The starting design is a helical minibinder of 86 residues, set against the large ribosomal subunit protein eL18 from a Candidatus Bathyarchaeota archaeon. It lays its third and fourth helices across a target surface rich in loops and basic side chains.

Target sequence: MRRTGPTNIYTRKLIDLLKKKYRKCGAKIWKITADLLEYPRRKRIEVNVGKISRIYDNLKIKPKILVVPGVVLGHGDIKNPVIVAALKFTKKAKEKIESSGGRCLSLYDAVEINPDGSNTIILR

Starting binder: MSFREELLEIMEKIRSYLSPKDKKANKALDEFVEALKKEASPDELLDAIDRLEEEIEKVDSPYFGPMHMDIEQALDILYEAKDEEQ

Modelled complex:
């Protein structure tokens, strides 16, 4: 049966996995991520690396993984090695994140590494 | 090659997988190609591709896999174009 969200089958499978992880482990962050991924594409979250850098630099306690439930774009600068998980990264975004010693993860990778959602924040 | 030319090539690949019977998908494809020819912005094209993706997901075809990959490629091109415009 088709879900009510306006997204392709691969993203639906990801959403289902995230919600299952919430049900099994109580990791609320994966449910919130799944809910944000259900938004129609016109409302899909898009975050530039500059915003990632500003938010990261201003956090008192640095997260292990910074989750963007959408697309990471390459405008701005990032100097710190930040581990970012997202649905998609542009080439420019990936280059900048990796050049600063960070990592670009899929959301599947992020769930595998951190199933309980500890030390993780969502960036919008 | 411009991102619009790349997108036109991808749209022609998708068209080659569609049957004339797939009227709604063909109409959505025509609308996307029209937007490309009118030089719609990457944001406008991202909105337009949602309709195309919705209709392609309804098509009962052995080529669903290839068409889906073409849509994902088009999305990557659009986000790259958007990033370049910033």
């Amino acid at each position: 049966m088709r879900r009510t969200g306006p997204t392709n089958i691969y993203t639906r499978k990801l959403i289902d996995l995230l919600k299952k992880k919430y049900r099994k482990c109580g990791a609320k962050i994966w449910k919130i991520t799944a809910d944000l991924l259900e938004y129609p594409r016109r409302k899909r979250i898009e975050v530039n690396v500059g915003k990632i850098s500003r938010i990261y630099d201003n956090l008192k306690i640095k997260p292990k993984i910074l989750v963007v439930p959408g697309v990471v774009l390459g405008h701005g600068d990032i100097k710190n090695p930040v581990i970012v998980a997202a649905l998609k990264f542009t080439k420019k975004a990936k280059e900048k994140i990796e050049s600063s010693g960070g990592r670009c993860l899929s959301l599947y990778d992020a769930v595998e590494i951190n199933p309980d959602g500890s030390n993780t924040i969502i960036l919008r | 090659m411009s991102f619009r030319e790349e997108l036109l090539e991808i749209m022609e690949k998708i068209r080659s997988y569609l049957s004339p019977k797939d009227k709604k998908a063909n109409k959505a494809l025509d609308e996307f190609v029209e937007a490309l020819k009118k030089e719609a912005s990457p944001d406008e094209l991202l909105d337009a591709i949602d309709r195309l993706e919705e209709e392609i997901e309804k098509v009962d075809s052995p080529y669903f896999g290839p068409m889906h990959m073409d849509i994902e490629q088009a999305l990557d091109i659009l986000y790259e174009a958007k990033d370049e415009e910033q």

All structures here are models, and each effect on binding is a computational judgment of the predicted interface, not a measurement.

On the binder's third helix, Asp50 and Glu53 form salt bridges with target Arg41, while Glu53 and Glu57 meet target Asn8. The fourth helix runs from His68, beside target Tyr10, through Glu72 and Asp76, which pair with target Lys88, to Tyr79, Glu80, Lys82 and Asp83, near target Val71, Glu46 and Thr90. Each step mutates the parent, the best design so far. Mutated residues always belong to the binder, and the partners they touch belong to the target.

The first step changes Lys37 to Asn, His68 to Gln and Leu75 to Gly. Lys37, on the second helix, has no stable partner, His68 rests against Asn8 and Tyr10, and Leu75 lies against Arg41. The combination is predicted to be harmless, though no improvement, and the parent stays. Gln68 keeps only Asn8, and Gly75 hardly reaches Arg41. Binder Glu72 gains a salt bridge to that arginine, which may offset the lost packing.

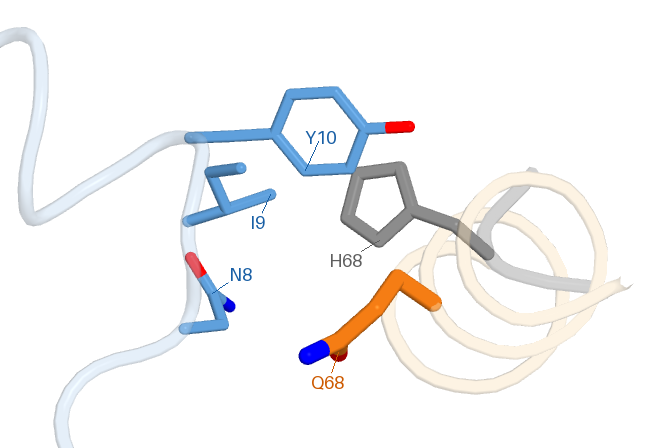
His68 to Gln near target Asn8, Ile9 and Tyr10, with the old side chain gray, the new one orange and target residues blue. Dashes in these pictures mark polar contacts in a single prediction; the text goes by what most predictions agree on, which may be fewer bonds.

Next come Glu57 to Asp, Asp70 to His and Asp83 to Glu. Glu57 touches Asn8 and hydrogen-bonds to the Ile9 backbone, Asp70 has no steady contact, and Asp83 sits against Leu73 while bonding to Thr90 and the Gly74 backbone. Predicted affinity falls. Asp57 loses Asn8, and Glu83 keeps Thr90 but gives up Leu73 and Gly74. Both acids keep their charge, so side-chain length may matter.

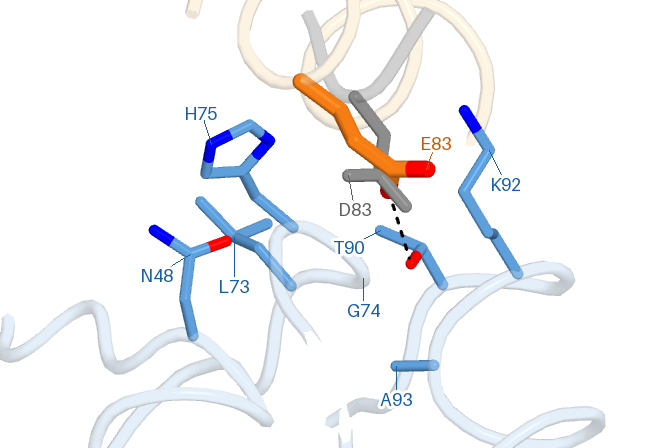
Asp83 to Glu among target Leu73, Gly74, Thr90 and Lys92.

Step three combines Glu53 to Asp, Lys82 to Arg and Gln86 to Asp. Glu53 links Asn8 and Arg41, Lys82 pairs with Glu46, and the terminal Gln86 bonds to Asn48 and touches His75. The variant is a far poorer predicted binder. It cannot be placed reliably on the target, so no contacts explain the loss, although two of the mutations look conservative.

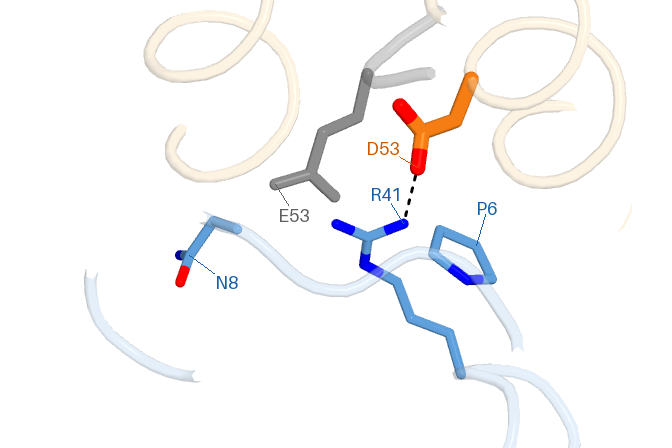
Glu53 to Asp beside target Pro6, Asn8 and Arg41.

Leu75 to Ala, Asp76 to Glu and Lys82 to His alter the fourth helix where it meets Arg41, Lys88 and Glu46, respectively. The set is computed to be unfavorable. Ala75 still touches Arg41, but Glu76 loses Lys88, and the mostly neutral His82 offers Glu46 only a hydrogen bond. The missing salt bridges are the likely cost.

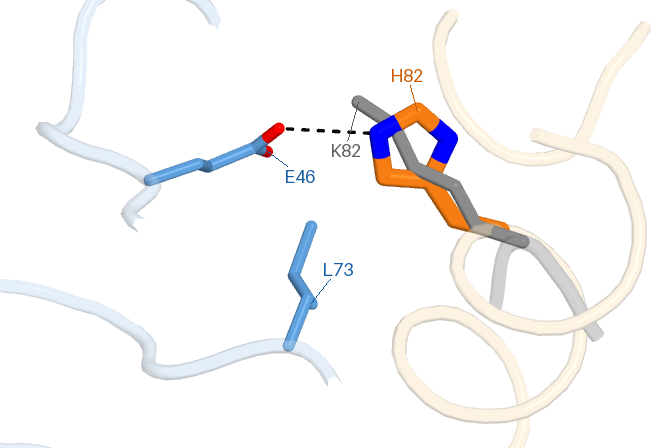
Lys82 to His near target Glu46 and Leu73.

The fifth step introduces Asp47 to Ala, Tyr79 to Asp and Asp83 to Glu. Asp47 grazes Arg42, the Tyr79 ring lies on Val71 and Lys88, and Asp83 bonds to Gly74 and Thr90. The predicted effect is strongly negative, and no dependable binding geometry emerges. A small acid seems ill suited to covering a valine, but its share of the loss cannot be separated.

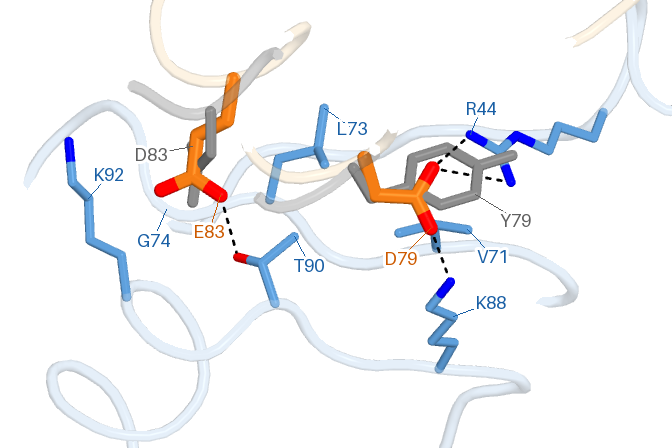
Asp83 to Glu and Tyr79 to Asp, with target Val71, Leu73, Lys88 and Thr90.

Leu46 to Phe, Glu80 to Asp and Asp83 to Tyr follow. Leu46 leans on Arg41, Glu80 lies along Thr90 and Lys91 and bonds to the Lys91 backbone, and Asp83 joins Gly74 to Thr90. These mutations are predicted to be harmful. The binder shifts, with Phe46 still on Arg41 and Asp80 retaining only its backbone bond. Tyr83 turns to Glu46, whose salt bridge with binder Lys82 disappears, suggesting that the ring is too large for the aspartate's site.

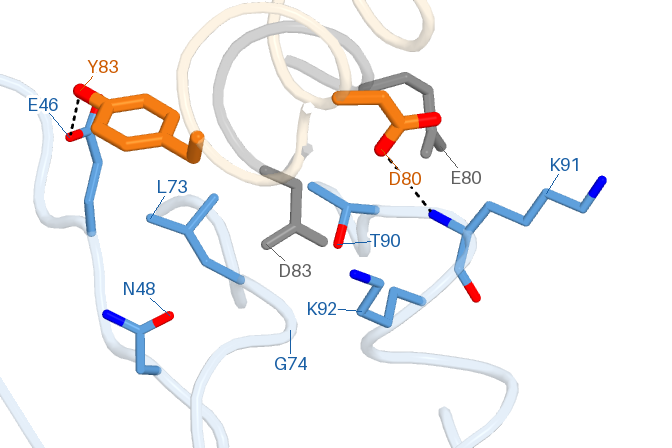
Asp83 to Tyr and Glu80 to Asp, near target Glu46, Leu73, Thr90 and Lys91.

Step seven changes Ala40 to Gly in a loop and Leu78 to Ile in the fourth helix, neither in steady contact with the target. Predicted affinity is essentially unchanged, and the parent is retained. The new residues likewise stay clear of the interface, which probably explains the tolerance.

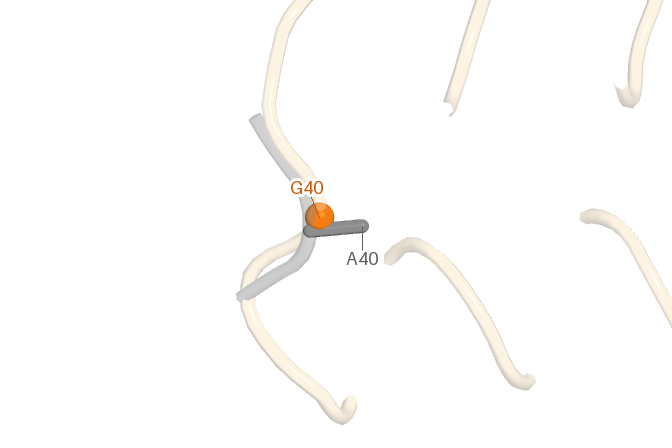
Ala40 to Gly, with no target residue near enough to draw.

Asp50 to Gln, His68 to Tyr and Glu84 to Asp replace, in turn, a salt-bridge partner of Arg41, a ring against Asn8 and Tyr10, and an acid that brushes Lys92. The result is a poorer predicted binder. Tyr68 adds a hydrogen bond to Asn8 and Asp84 pairs with Lys92, but neutral Gln50 holds only the Arg41 backbone, and binder Glu53 loses its bond to Asn8. The new polar contacts apparently fail to repay the old.

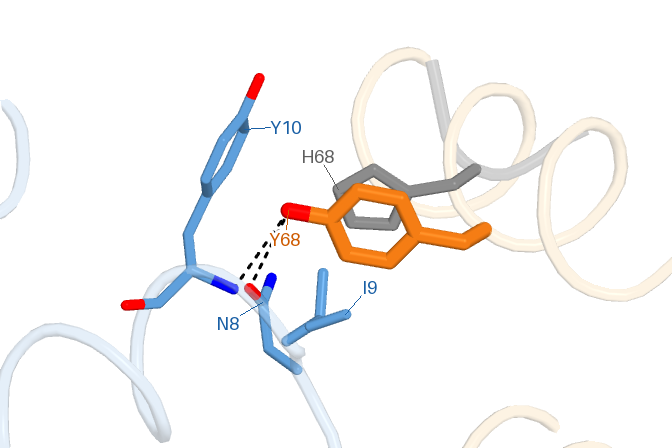
His68 to Tyr against target Asn8, Ile9 and Tyr10.

The ninth step pairs Leu46 to Met, at Arg41, with Glu80 to Ala, at Thr90 and Lys91. Together they are computed to be unfavorable. Met46 finds no lasting partner, and Ala80 scarcely reaches Thr90. Alanine cannot accept the hydrogen bond from the Lys91 backbone, a plausible part of the cost.

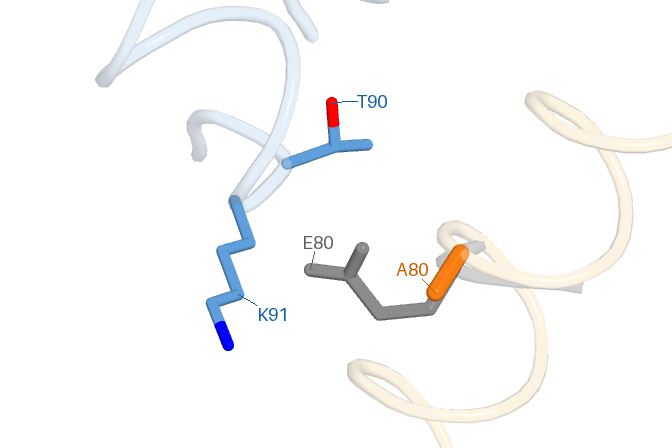
Glu80 to Ala beside target Thr90 and Lys91.

Asp50 to Glu, Glu53 to Met and Gln86 to Arg then alter two acids paired with Arg41, the second also bonded to Asn8, and the residue that meets Asn48 and His75. The predicted effect is neutral, so the parent stands. Met53 loses its partners and Arg86 bonds to His75 through its backbone, while Glu50 joins binder Asp43 and Asp47 in salt bridges to Arg44. Engaging this other arginine may compensate.

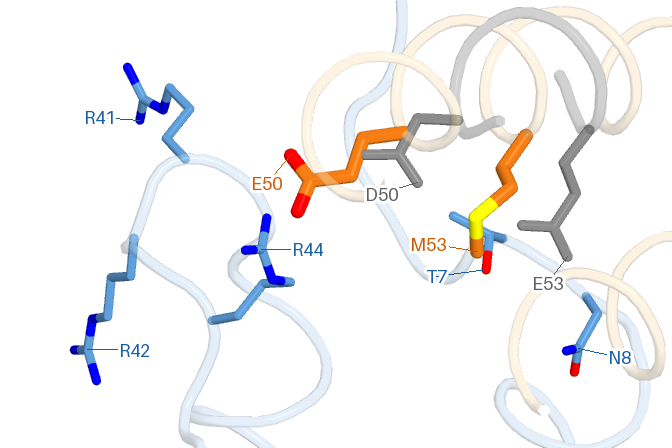
Asp50 to Glu and Glu53 to Met, near target Asn8, Arg41, Arg42 and Arg44.

Step eleven makes Glu53 to Lys and Glu57 to Asp. Both glutamates touch Asn8, with Glu53 also holding Arg41 and Glu57 the Ile9 backbone. Predicted affinity drops. Lys53 lies against Thr7, and Asp57 only skims Thr4 and Thr7. A positive charge probably suits the neighborhood of Arg41 poorly, and no new salt bridge makes up for the lost one.

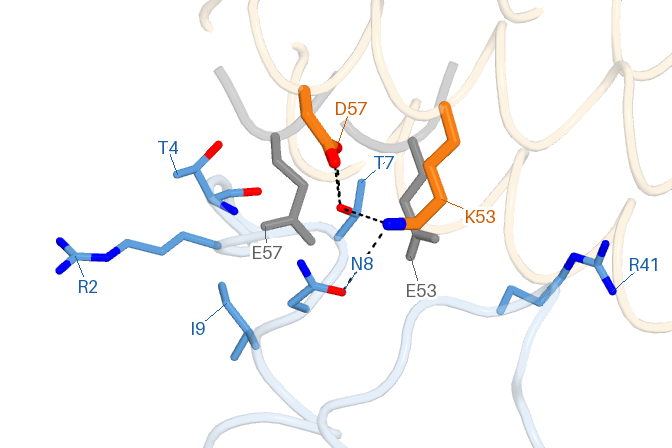
Glu53 to Lys and Glu57 to Asp, with target Thr7, Asn8, Ile9 and Arg41.

Glu53 to Lys returns with Glu57 to Phe and Glu84 to Leu, removing the acids at Arg41, Asn8 and Ile9 and the one bordering Lys92. This set is predicted to be harmful. Lys53 hardly meets Asn8, Leu84 has no stable contact, and Phe57 covers Thr7 and Asn8. Packing by the ring seems insufficient to replace the lost polar bonds.

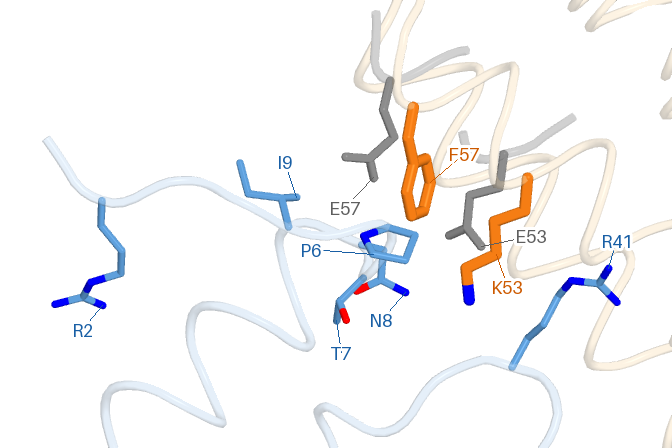
Glu57 to Phe and Glu53 to Lys, near target Thr7, Asn8, Ile9 and Arg41.

The thirteenth step brings Tyr79 to Glu, Glu80 to Asn and Gln86 to Asn, at contacts with Val71 and Lys88, Thr90 and Lys91, and Asn48 and His75, respectively. It is computed to be highly unfavorable. Glu79 gains a salt bridge to Lys88 but leaves Val71, Asn80 keeps only the backbone bond, and Asn86 loses Asn48. As with aspartate earlier, an acid at 79 appears a poor substitute for the ring.

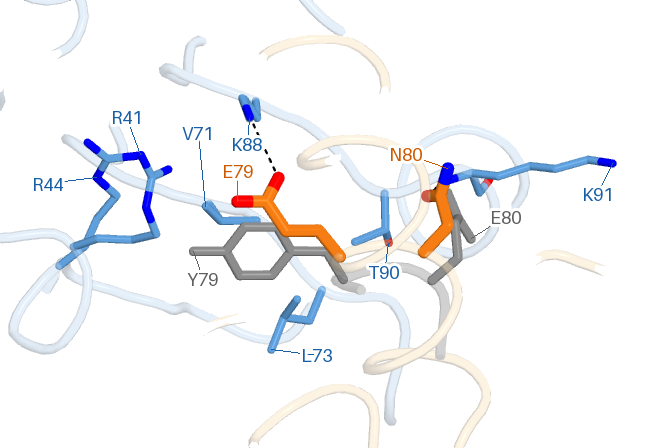
Tyr79 to Glu and Glu80 to Asn, with target Val71, Lys88, Thr90 and Lys91.

Glu57 to Trp, Glu72 to Arg and Asp83 to Gln remove acids along the interface: Glu57 at Asn8 and Ile9, Glu72 at Asn8 and Lys88, and Asp83 at Gly74 and Thr90. Predicted affinity falls sharply. The model settles on no trustworthy arrangement, so repulsion between Arg72 and target Lys88 is only a conjecture.

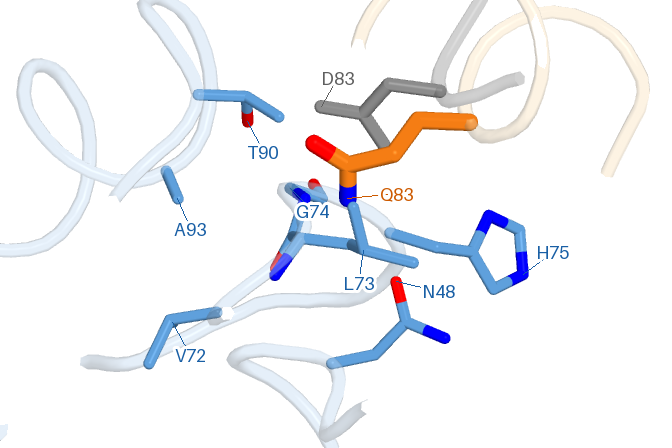
Asp83 to Gln, overlaid on the parent's pose, among target Leu73, Gly74, His75 and Thr90.

Step fifteen changes Ala35 to Leu, Pro66 to Arg and His68 to Gln. Only His68 has steady partners, Asn8 and Tyr10. The variant is a better predicted binder and becomes the parent, carrying all three mutations forward. Gln68 touches Asn8, Leu35 and Arg66 remain off the interface, and the backbone of binder Asp83 gains a bond to Lys92. Gln68 brought no gain in the first step's combination, so the benefit may be indirect, perhaps from removing a proline from the fourth helix.

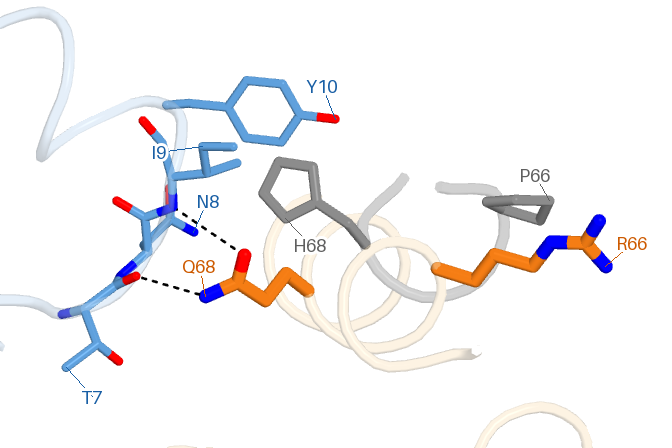
His68 to Gln and Pro66 to Arg, near target Thr7, Asn8, Ile9 and Tyr10.

Glu57 to Asn, Lys82 to Val and Asp83 to Trp come next. In this parent Glu57 touches Thr7, Lys82 pairs with Glu46, and Asp83 bonds to Gly74, Thr90 and Lys92. The mutations are predicted to be very harmful. The binder moves, Asn57 loses contact, Val82 barely reaches Glu46, and Trp83 lies on Asn48, Leu73 and His75. The bulky ring likely cannot reproduce the aspartate's hydrogen bonds.

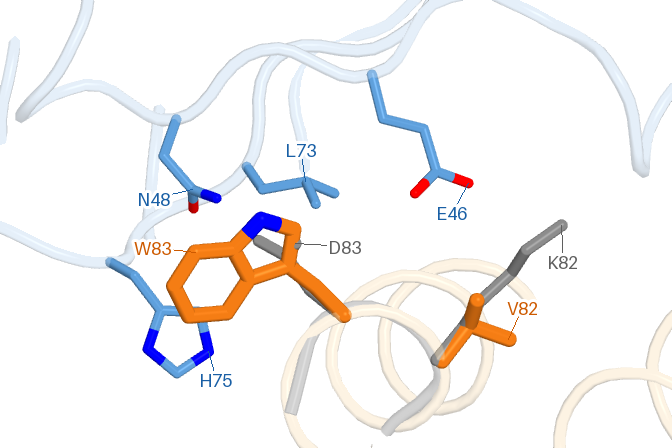
Asp83 to Trp and Lys82 to Val, with the parent overlaid on the new pose, near target Glu46, Asn48, Leu73 and His75.

Met69 to Lys and Glu80 to Arg replace a side chain resting on Tyr10 and the acid at Thr90 and Lys91. The predicted effect is strongly negative. Lys69 only grazes Tyr10, and Arg80 has no stable partner. Added positive charge probably suits this basic surface badly, and arginine cannot accept the bond from the Lys91 backbone.

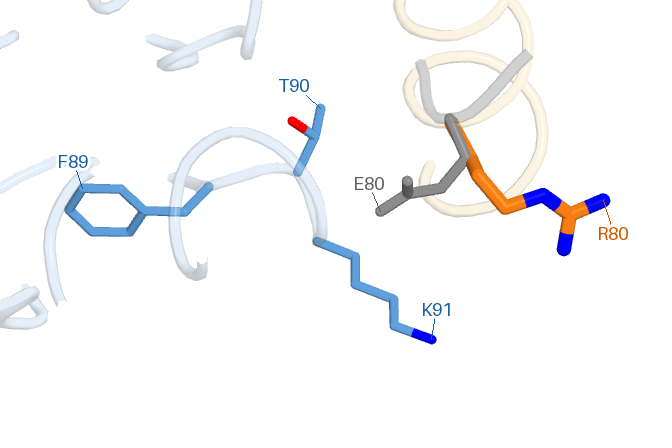
Glu80 to Arg beside target Phe89, Thr90 and Lys91.

Step eighteen combines Leu75 to Gly, at Arg41, with Leu78 to Ile, which has no steady partner. Predicted affinity rises, and both mutations are kept. Neither new residue holds the target, but binder Leu46 settles against Arg41 and Asp47 forms a salt bridge with Arg42. Glycine may make room for this arginine-rich loop. Each mutation appeared earlier in a neutral set, however, so the gain seems to depend on context.

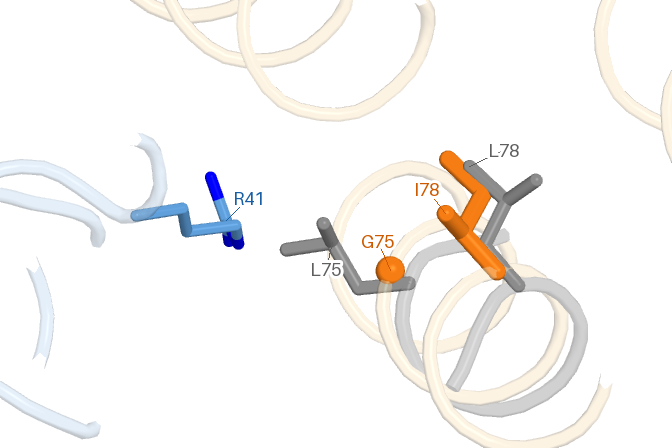
Leu75 to Gly and Leu78 to Ile, near target Arg41.

This variant is the best overall and a far better predicted binder than the start, with a confidently modelled interface. It carries Leu35, Arg66, Gln68, Gly75 and Ile78.

Final binder: MSFREELLEIMEKIRSYLSPKDKKANKALDEFVELLKKEASPDELLDAIDRLEEEIEKVDSPYFGRMQMDIEQAGDIIYEAKDEEQ

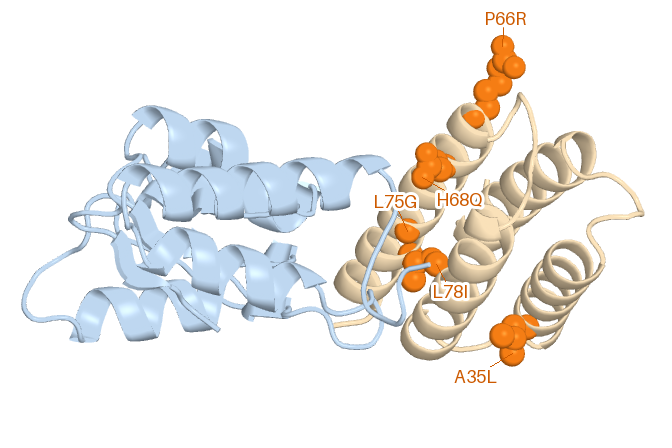
The final complex, with the target pale blue, the binder pale orange and side chains that differ from the start as orange spheres.

The predictions favor a binder that presents acids to this target's basic side chains: Asp47 to Arg42, Asp50 and Glu53 to Arg41, Glu72 to Arg41 and Lys88, and Asp76 to Lys88. Glu53 and Glu72 also bond to target Asn8. Further along, they favor an aromatic Tyr79 over target Val71, a long Glu80 reaching the Lys91 backbone, a positive Lys82 facing Glu46, and a compact Asp83 between Gly74 and Thr90. Position 75 can be very small, and glutamine serves at 68.

Because mutations came in groups, the warnings rest on patterns. Every variant that replaces binder Glu57, Tyr79, Glu80, Lys82 or Asp83 is a poorer predicted binder, although Glu57 is not among the final contacts. The predictions disfavor positive charge at 53, 69, 72 or 80, acids at 79, large rings at 83, and even charge-preserving changes of length at 80 and 83.